A tryptophan at the very C terminus of the target sequence marked the site studied here, on a metal-sulfur cluster biosynthetic enzyme from Sphaerotilus hippei. The binder was an antibody Fv. All structures and binding effects below were computed, and none was measured experimentally.

Target: MNPVVSPPLPMPPDLHAAVLDALARVHDPEMGENLVDLGLVLDVALAAGELRVTLIPTSVTCPMADVILDDAWVEVERICPPGLAVEVAMDWDTAWSPERLAPALKARFGW

Starting Fv: VH: EVQLQQSGPELEKPGASVKISCKASGYTLSIRATNWVKQSNGKSLEWIGNIFALMDFISYNQKFKGRATLTVDKSSSTAYMQLKSLTSEDSAVYYCARNSAGGGMMDYWGQGTTLTVSS VL: DIQMTQSPASLSASVGETVTITCRASKNIDILLAWYQQKQGKSPQLLVYNANNLAEGVPSRFSGSGSGTQFSLKINSLQPEDFGSYYCQHSEPPNATFGGGTKLEIK

Structure prediction before any mutation:
């Protein structure tokens, strides 16, 4: 457990899009919607040697958070360029808000 | 047909608690936010808070934080608003109201529940 | 905190007249404003959302306008069923703020 926090580097648009596509294949087990549409992706950042993904937790208990983190790691790793380590973490201090929902989910959920 | 049916009138003493229900039909309650609104003296409207049960998201007006509690029972399709430490200033009509598609407007309202707090 | 100031507080008019009710926001709220009608003894009903869109089933004699800080609800050719109270509401999800209301009475 040695988190390395390096300054962010410019994020290539193609890599950012690929990461979001990967995260869109990960679904919250209780809601059945993907992480991107639910607005659970807080940040995608590039640092020296690392591709960092930060998620906002749902109200799901610890075991569900571990499943989401693992699934996200697996999907991002599949598209990650050689030489970068993938790190996926939860930000337990950032509250989810309905503004984060994709437009289709806002319409469906009444936001 | 969307409907919100609220529980009947309440008469309480100062210091008591009350729990008002709002039964939803014609849609899935948990996937839409439900607002609670206080109307004093038949005129002023105050937003109490809302609950979006799908994401366990609850937001309160600061004036009611700590006194109001919003919950949803998914199996009965019923939203609840509990208000504790009642005073005569809590005498009002209370409404539940559903968020409209596209955010934050209230497209369907319950019929209202009258609360009277007197000694 | 955003304040919504509604005017007039009350208004008397005759059937067939055209009336305008205004709502002012204490800061720029873009078009994020709704209008509600509340008839005596009834719950509020949505009339207008996002400043100028009529809700389902609302007669075309109602219209909303404005953006930023100044908004209006216009009722053309008043009908007997239009008398009641009208409220504006700003929505900045998750929060909602209502104006003080306008009571529209028959002259």
């Amino acid at each position: 457990m040695n988190p390395v926090v390096s300054p962010p580097l410019p994020m290539p648009p193609d890599l950012h899009a690929a990461v979001l596509d990967a995260l869109a294949r990960v679904h919250d087990p209780e809601m059945g919607e993907n992480l991107v549409d639910l607005g659970l992706v807080l940040d995608v950042a590039l640092a020296a040697g690392e591709l960092r993904v930060t998620l906002i937790p749902t109200s799901v208990t610890c075991p569900m958070a571990d499943v989401i983190l693992d699934d996200a790691w697996v999907e991002v790793e599949r598209i990650c360029p050689p030489g970068l380590a993938v790190e996926v973490a939860m930000d337990w201090d950032t509250a989810w808000s309905p503004e984060r929902l994709a437009p289709a989910l806002k319409a469906r959920f009444g936001w | 047909e969307v409907q919100l049916q609220q529980s009947g009138p309440e008469l309480e003493k100062p210091g008591a608690s009350v729990k008002i229900s709002c039964k939803a039909s014609g849609y899935t309650l948990s996937i839409r936010a439900t607002n609670w609104v206080k109307q004093s003296n038949g005129k002023s409207l105050e937003w109490i808070g809302n609950i979006f049960a799908l994401m366990d998201f609850i937001s309160y007006n600061q004036k009611f934080k700590g006194r109001a509690t919003l919950t949803v029972d998914k199996s009965s399709s019923t939203a609840y608003m509990q208000l504790k430490s009642l005073t005569s200033e809590d005498s009002a009509v209370y409404y539940c109201a559903r968020n409209s598609a596209g955010g934050g407007m209230m497209d369907y309202w319950g019929q209202g529940t009258t609360l009277t707090v007197s000694s | 905190d955003i304040q919504m100031t509604q005017s007039p507080a009350s208004l008397s008019a005759s059937v067939g007249e055209t009336v305008t009710i205004t709502c002012r926001a204490s800061k720029n709220i873009d078009i994020l404003l709704a209008w509600y009608q509340q008839k005596q003894g009834k719950s509020p009903q949505l009339l207008v959302y996002n400043a100028n869109n009529l809700a389902e089933g609302v007669p075309s004699r109602f219209s909303g306008s404005g953006s930023g800080t100044q908004f209006s609800l216009k009722i053309n050719s008043l009908q007997p069923e239009d008398f009641g109270s009208y409220y504006c509401q700003h929505s900045e999800p998750p929060n909602a703020t209502f104006g003080g209301g306008t009571k529209l009475e028959i002259k």

Numbering is sequential along each chain, and antibody residues are labelled heavy or light. In the starting model, the terminal tryptophan, target W111, lay against heavy A33, F52 and F57 and light P93. Each design was made from and compared with the current lead, initially the starting Fv.

## Design 1

Heavy F52I + heavy M55V + light P93H altered three interface residues. Heavy F52 had touched target W96, F109 and W111, heavy M55 target M31 and W96, and light P93 target W111. Predicted binding was weaker, and the starting Fv was kept. The complex could not be modelled reliably, so contacts offered no explanation.

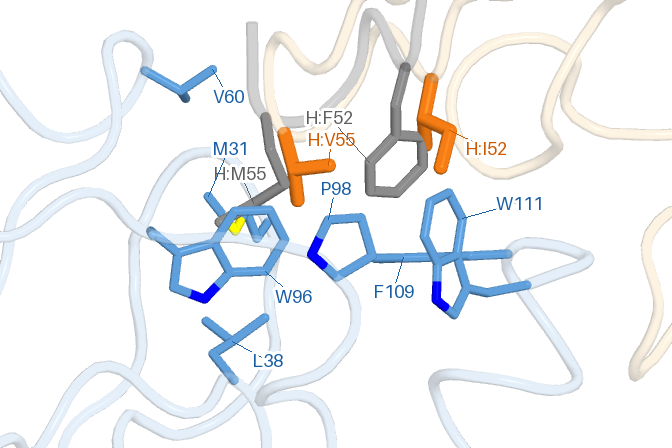
Heavy M55V + F52I near target M31, W96, F109 and W111, with old side chains gray, new ones orange and target residues blue. Dashes in these pictures mark polar contacts in a single prediction; the description keeps to bonds found in a majority of the models.

## Design 2

Heavy I31D replaced a CDR-H1 isoleucine that rested on target F109. The substitution was computed to be favorable and was carried forward. The aspartate only grazed F109, and a backbone hydrogen bond between heavy G103 and target W111 disappeared. These changes did not explain the gain, although a negative charge may have suited nearby target R108.

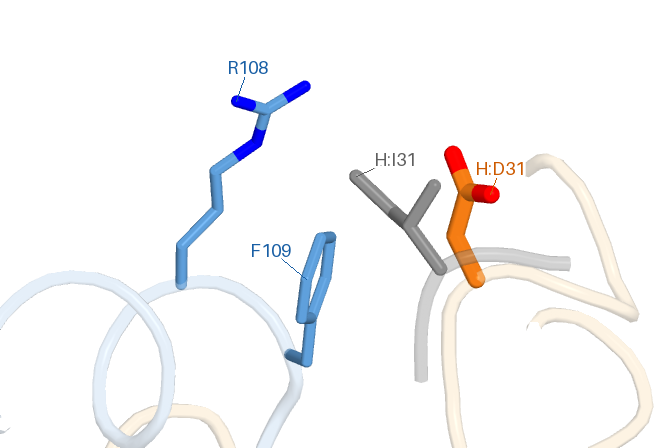
Heavy I31D beside target R108 and F109.

## Design 3

Heavy A33V + heavy M55F + light S91T came next. Heavy A33 had contacted target W111 and heavy M55 target M31 and W96, while light S91 had no persistent partner. The set was predicted to be neutral and was not retained. Heavy V33 still met W111, and heavy F55 additionally reached target T58, V60, L101 and F109, with a backbone hydrogen bond to S59. However, heavy F52 and F57 both lost target W96, possibly cancelling the benefit.

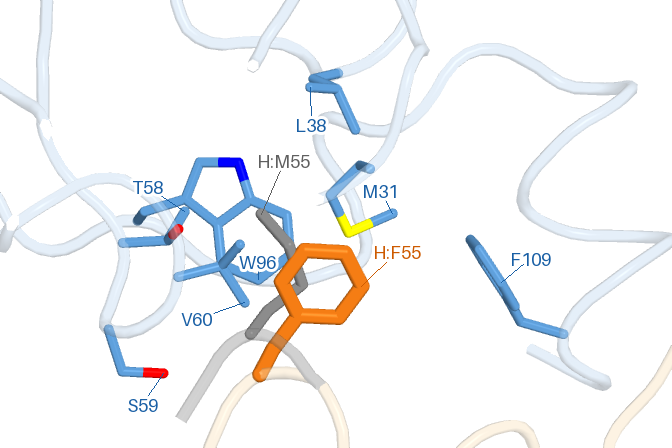
Heavy M55F among target M31, T58, S59, V60, W96 and F109.

## Design 4

Heavy A33V + M55F changed the same neighbors of target W111, M31 and W96, leaving the light chain alone. Predicted binding was essentially unchanged, and the current lead stood. Heavy F55 again spread across the site, while heavy F52 gave up target W96 for P98 and heavy F57 also lost W96. The resemblance to design 3 suggested that light S91T had mattered little.

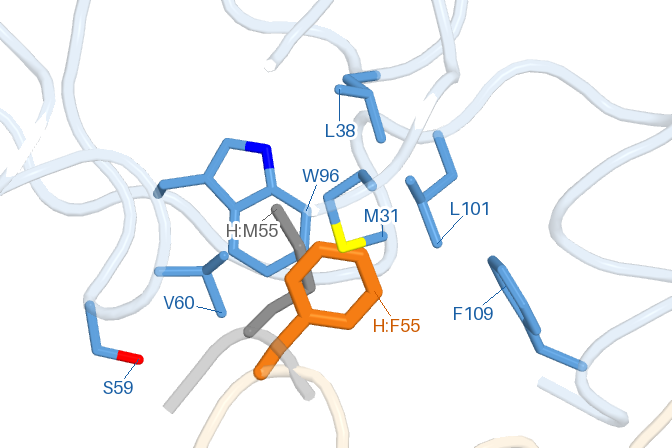
Heavy M55F with target M31, S59, W96, L101 and F109.

## Design 5

Heavy M55V shortened the CDR-H2 side chain lying against target M31 and W96. It was predicted to be strongly deleterious and was discarded. No dependable binding geometry emerged. A short, beta-branched valine plausibly could not reach the hydrophobic surface that the flexible methionine had covered.

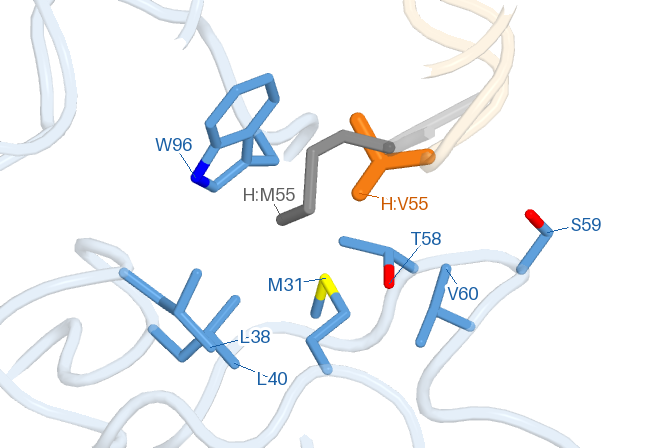
Heavy M55V laid onto the earlier design's pose, near target M31, L38, T58 and W96.

## Design 6

Heavy M55F alone put an aromatic ring in place of the methionine contacting target M31 and W96. This was expected to hurt binding, and the methionine stayed. The ring added target T58, L101 and F109, but heavy F52 and F57 again lost W96, suggesting crowding among the aromatic side chains. Since design 4 differed only by heavy A33V, that valine appeared to offset the cost.

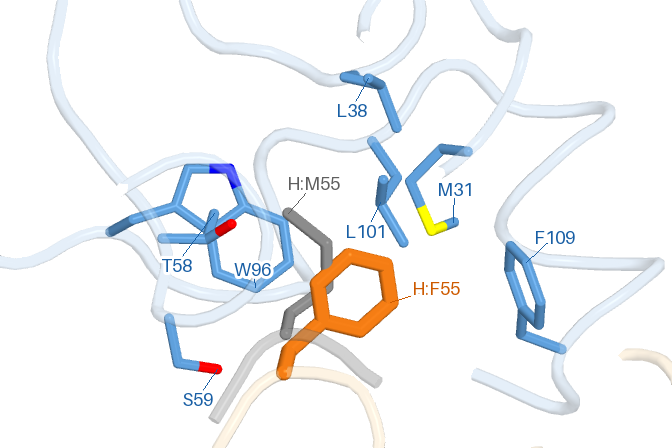
Heavy M55F amid target M31, T58, W96, L101 and F109.

## Design 7

Heavy F52L + heavy L54F + light P93G were combined. Heavy F52 had lain against target W96, F109 and W111, heavy L54 against target M31 and F109, and light P93 against target W111. Predicted binding was much weaker, and the set was dropped. The Fv could not be placed with confidence, and the loss could not be assigned to one substitution.

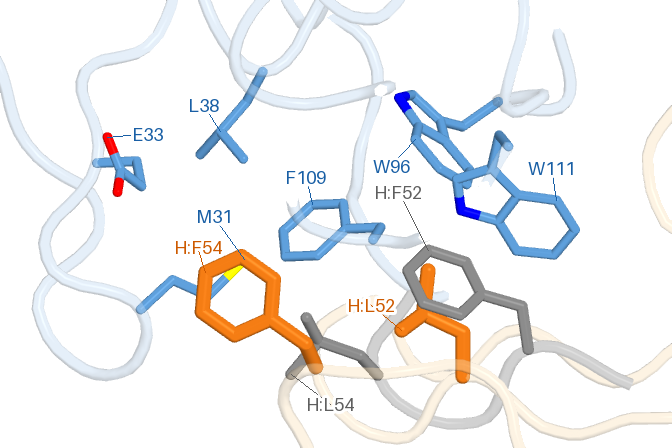
Heavy L54F + F52L near target M31, W96, F109 and W111.

## Design 8

Heavy A33V + F57Y + S100A involved all three heavy CDRs. The alanine had touched target W111, the phenylalanine target W96, S97, P98 and W111, and the serine, faintly, target G110. The combination was predicted to be beneficial and became the current lead.

Each new residue kept those partners, and heavy V33 gained a main-chain hydrogen bond with target F109. Heavy N99 now packed against target G110, and heavy M55 exchanged target M31 for L40. Valine may have seated the target's tail more snugly, in keeping with designs 4 and 6, but its share was not isolated here.

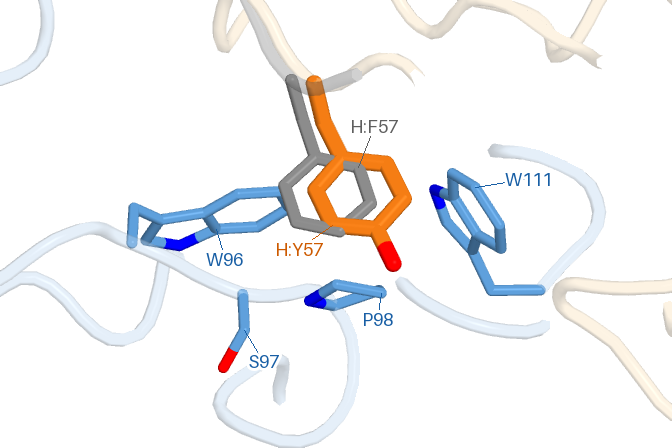
Heavy F57Y alongside target W96, S97, P98 and W111.

## Design 9

The substitutions were heavy F52L + M55F + G102D. Heavy F52 had contacted target W96, F109 and W111, heavy M55 target L40, T58 and W96, and heavy G102 had shared a backbone hydrogen bond with target A107. Predicted binding was stronger, and all three were adopted.

Heavy F55 filled a pocket lined by target M31, L38, T58, W96, L101 and F109. Heavy L52 met target P98 and F109, while heavy D102 only brushed target A107 and W111. The smaller leucine may have made room for a ring that had brought no gain beside heavy F52, although this pairing was not tested separately.

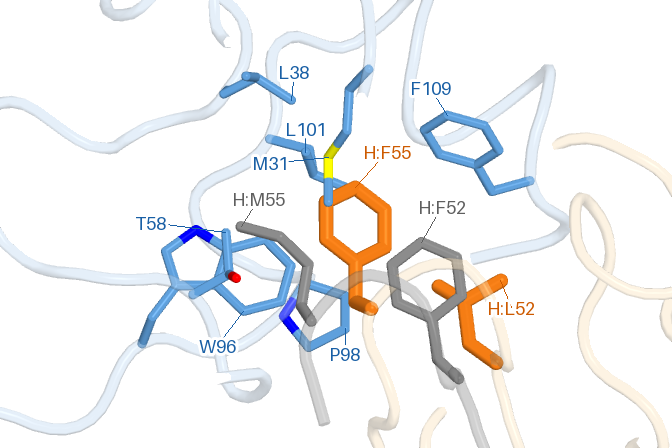
Heavy M55F + F52L among target M31, L38, W96, P98, L101 and F109.

## Design 10

Heavy M105A trimmed a CDR-H3 residue that had no lasting contact with the target. Its effect was computed to be neutral, and it was not kept. Alanine likewise stayed clear of the target, probably explaining the indifference.

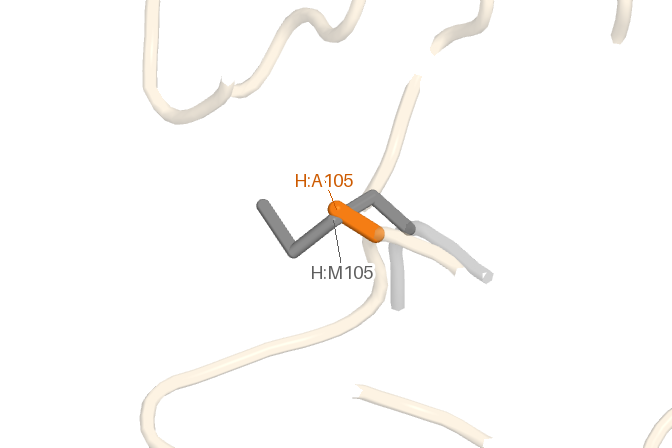
Heavy M105A, with no target residue close enough to be drawn.

## Design 11

In heavy D31N + D56W + Y57H, the outgoing residues had, respectively, skimmed target R108 and F109, rested on target V60, and covered target S97, P98 and W111. The trio was computed to be unfavorable and was set aside. All three replacements kept the same partners, so contacts did not explain the result. Removing two negative charges or using a smaller ring at heavy position 57 might have contributed.

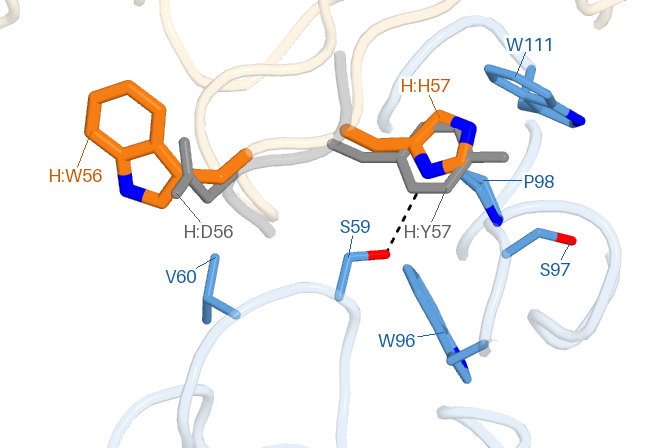
Heavy Y57H + D56W near target V60, S97, P98 and W111.

## Design 12

Heavy D31G + F55R replaced the aspartate bordering target R108 and F109 and the phenylalanine in the pocket around target M31, L38 and W96. The pair was expected to hurt binding severely and was rejected. No trustworthy model of the complex resulted. Placing a charged arginine in a largely nonpolar pocket was a likely cost, though the glycine may have added to it.

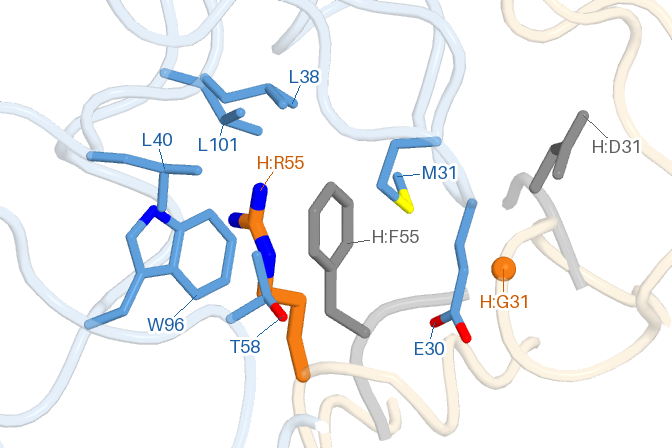
Heavy F55R + D31G with target M31, L38, T58, W96 and L101.

## Design 13

Heavy L54S + Y57S + G103E changed a leucine on target F109, a tyrosine over target S97, P98 and W111, and a glycine at the edge of target G110 and W111. Predicted binding was weaker, leaving the current lead in place. Heavy S54 made only glancing contacts, heavy S57 retained just target P98, and heavy E103 found no stable partner. The small serines probably left hydrophobic surface uncovered.

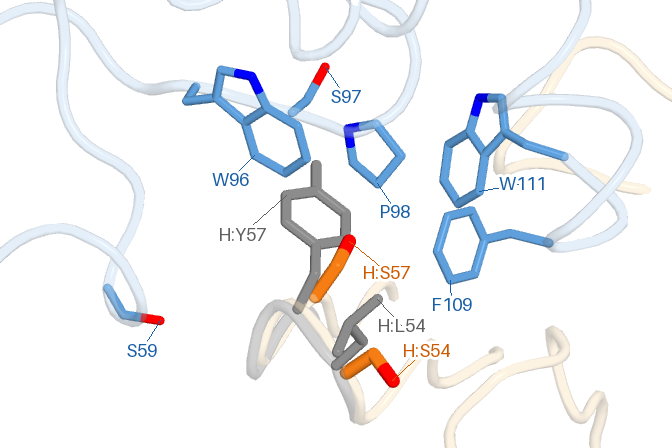
Heavy Y57S + L54S near target S97, P98, F109 and W111.

## Design 14

Heavy L54I + light P94I exchanged residues touching target F109 and W111, respectively. The pair was expected to help, and this design became the current lead. Heavy I54 reached target M31 as well as F109, light I94 stayed on target W111, and heavy A101 gained contact with target A107. A closer nonpolar fit was the likely reason, though neither substitution could be credited alone.

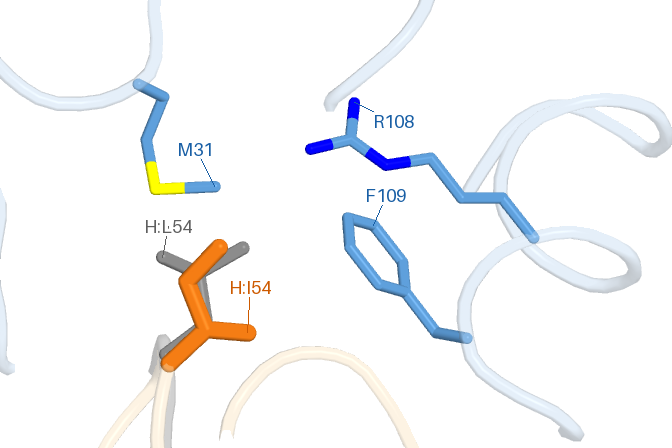
Heavy L54I beside target M31, R108 and F109.

## Design 15

Heavy D31G removed a carboxylate that, in the current lead, formed a salt bridge with target R108. The substitution was predicted to be deleterious, so aspartate was retained. Glycine scarcely reached target R108 and F109. Together with design 2, this suggested that the position benefited from charge pairing rather than merely from losing the isoleucine's bulk.

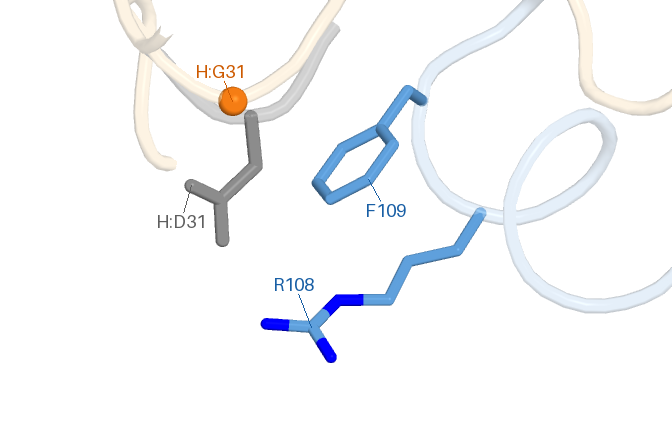
Heavy D31G next to target R108 and F109.

## Design 16

Heavy I54F + F55M + A100S followed. Heavy I54 had touched target M31 and F109, heavy F55 had filled the pocket with its backbone hydrogen-bonded to target S59, and heavy A100 had grazed target G110. The set was computed to be highly unfavorable and was not adopted.

Heavy F54 and S100 kept their predecessors' partners, but heavy M55 held only target M31, L38 and W96. Heavy L52 lost target P98 and heavy A101 lost target A107, although heavy D56 gained a hydrogen bond to target S59. An underfilled pocket probably contributed, perhaps alongside excess bulk at heavy position 54.

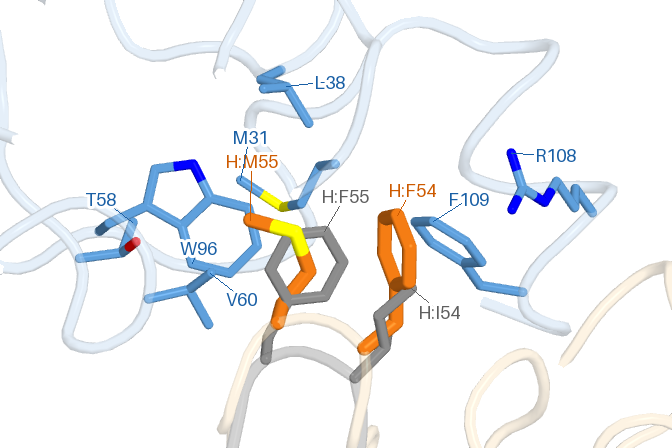
Heavy F55M + I54F among target M31, L38, T58, W96 and F109.

## Design 17

Heavy F55W + G103E enlarged both the pocket residue beside target W96 and L101 and the glycine bordering target G110 and W111. Predicted binding was far weaker, and neither substitution was kept. Heavy W55 gained target V60 but lost L101, heavy E103 remained peripheral, and the salt bridge from heavy D31 to target R108 disappeared. The indole may have been too large to seat in the same way, but the glutamate, also present in design 13, could have shared responsibility.

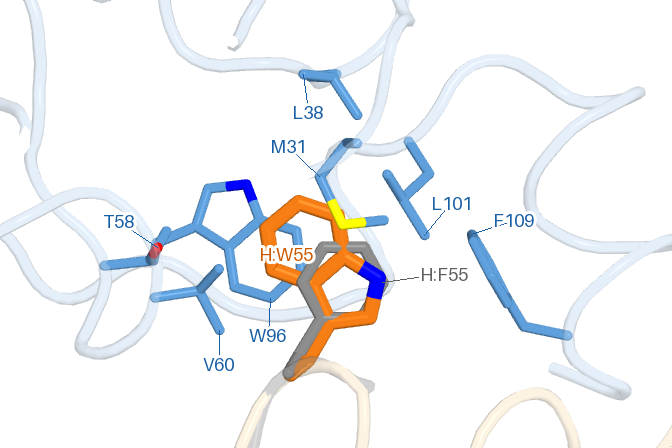
Heavy F55W amid target M31, L38, V60, W96, L101 and F109.

## The resulting interface

Design 14 was the best overall, with a confidently modelled interface and much stronger predicted binding than the starting Fv. It carried heavy I31D + A33V + F52L + L54I + M55F + F57Y + S100A + G102D and light P94I.

Final Fv: VH: EVQLQQSGPELEKPGASVKISCKASGYTLSDRVTNWVKQSNGKSLEWIGNILAIFDYISYNQKFKGRATLTVDKSSSTAYMQLKSLTSEDSAVYYCARNAADGGMMDYWGQGTTLTVSS VL: DIQMTQSPASLSASVGETVTITCRASKNIDILLAWYQQKQGKSPQLLVYNANNLAEGVPSRFSGSGSGTQFSLKINSLQPEDFGSYYCQHSEPINATFGGGTKLEIK

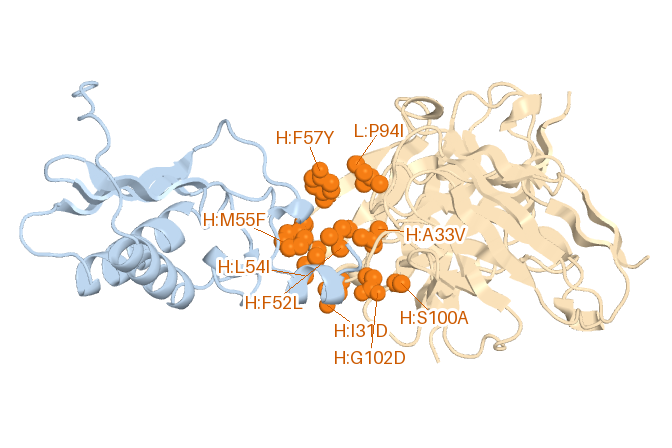
The whole final complex, with the target pale blue, the binder pale orange and side chains that differ from the start as orange spheres.

The predictions favored a binder that filled the pocket beside target W96 while holding the C-terminal tail. At the pocket, they favored phenylalanine at heavy 55, accompanied by aliphatic leucine and isoleucine at heavy 52 and 54, with tyrosine at heavy 57 across target S97, P98 and W111. Along the tail, they favored aspartate at heavy 31 opposite target R108, and nonpolar heavy V33, light P93 and light I94 around target W111. Heavy R32, V33 and N99 supplied hydrogen bonds to the target backbone from R108 to G110.

The predictions disfavored glycine at heavy 31, valine at heavy 55, and phenylalanine at heavy 55 without supporting substitutions. Less certainly, because they appeared only in combinations, they also argued against arginine or tryptophan at heavy 55, phenylalanine at heavy 54, serine at heavy 54 or 57, glutamate at heavy 103, and replacement of light P93.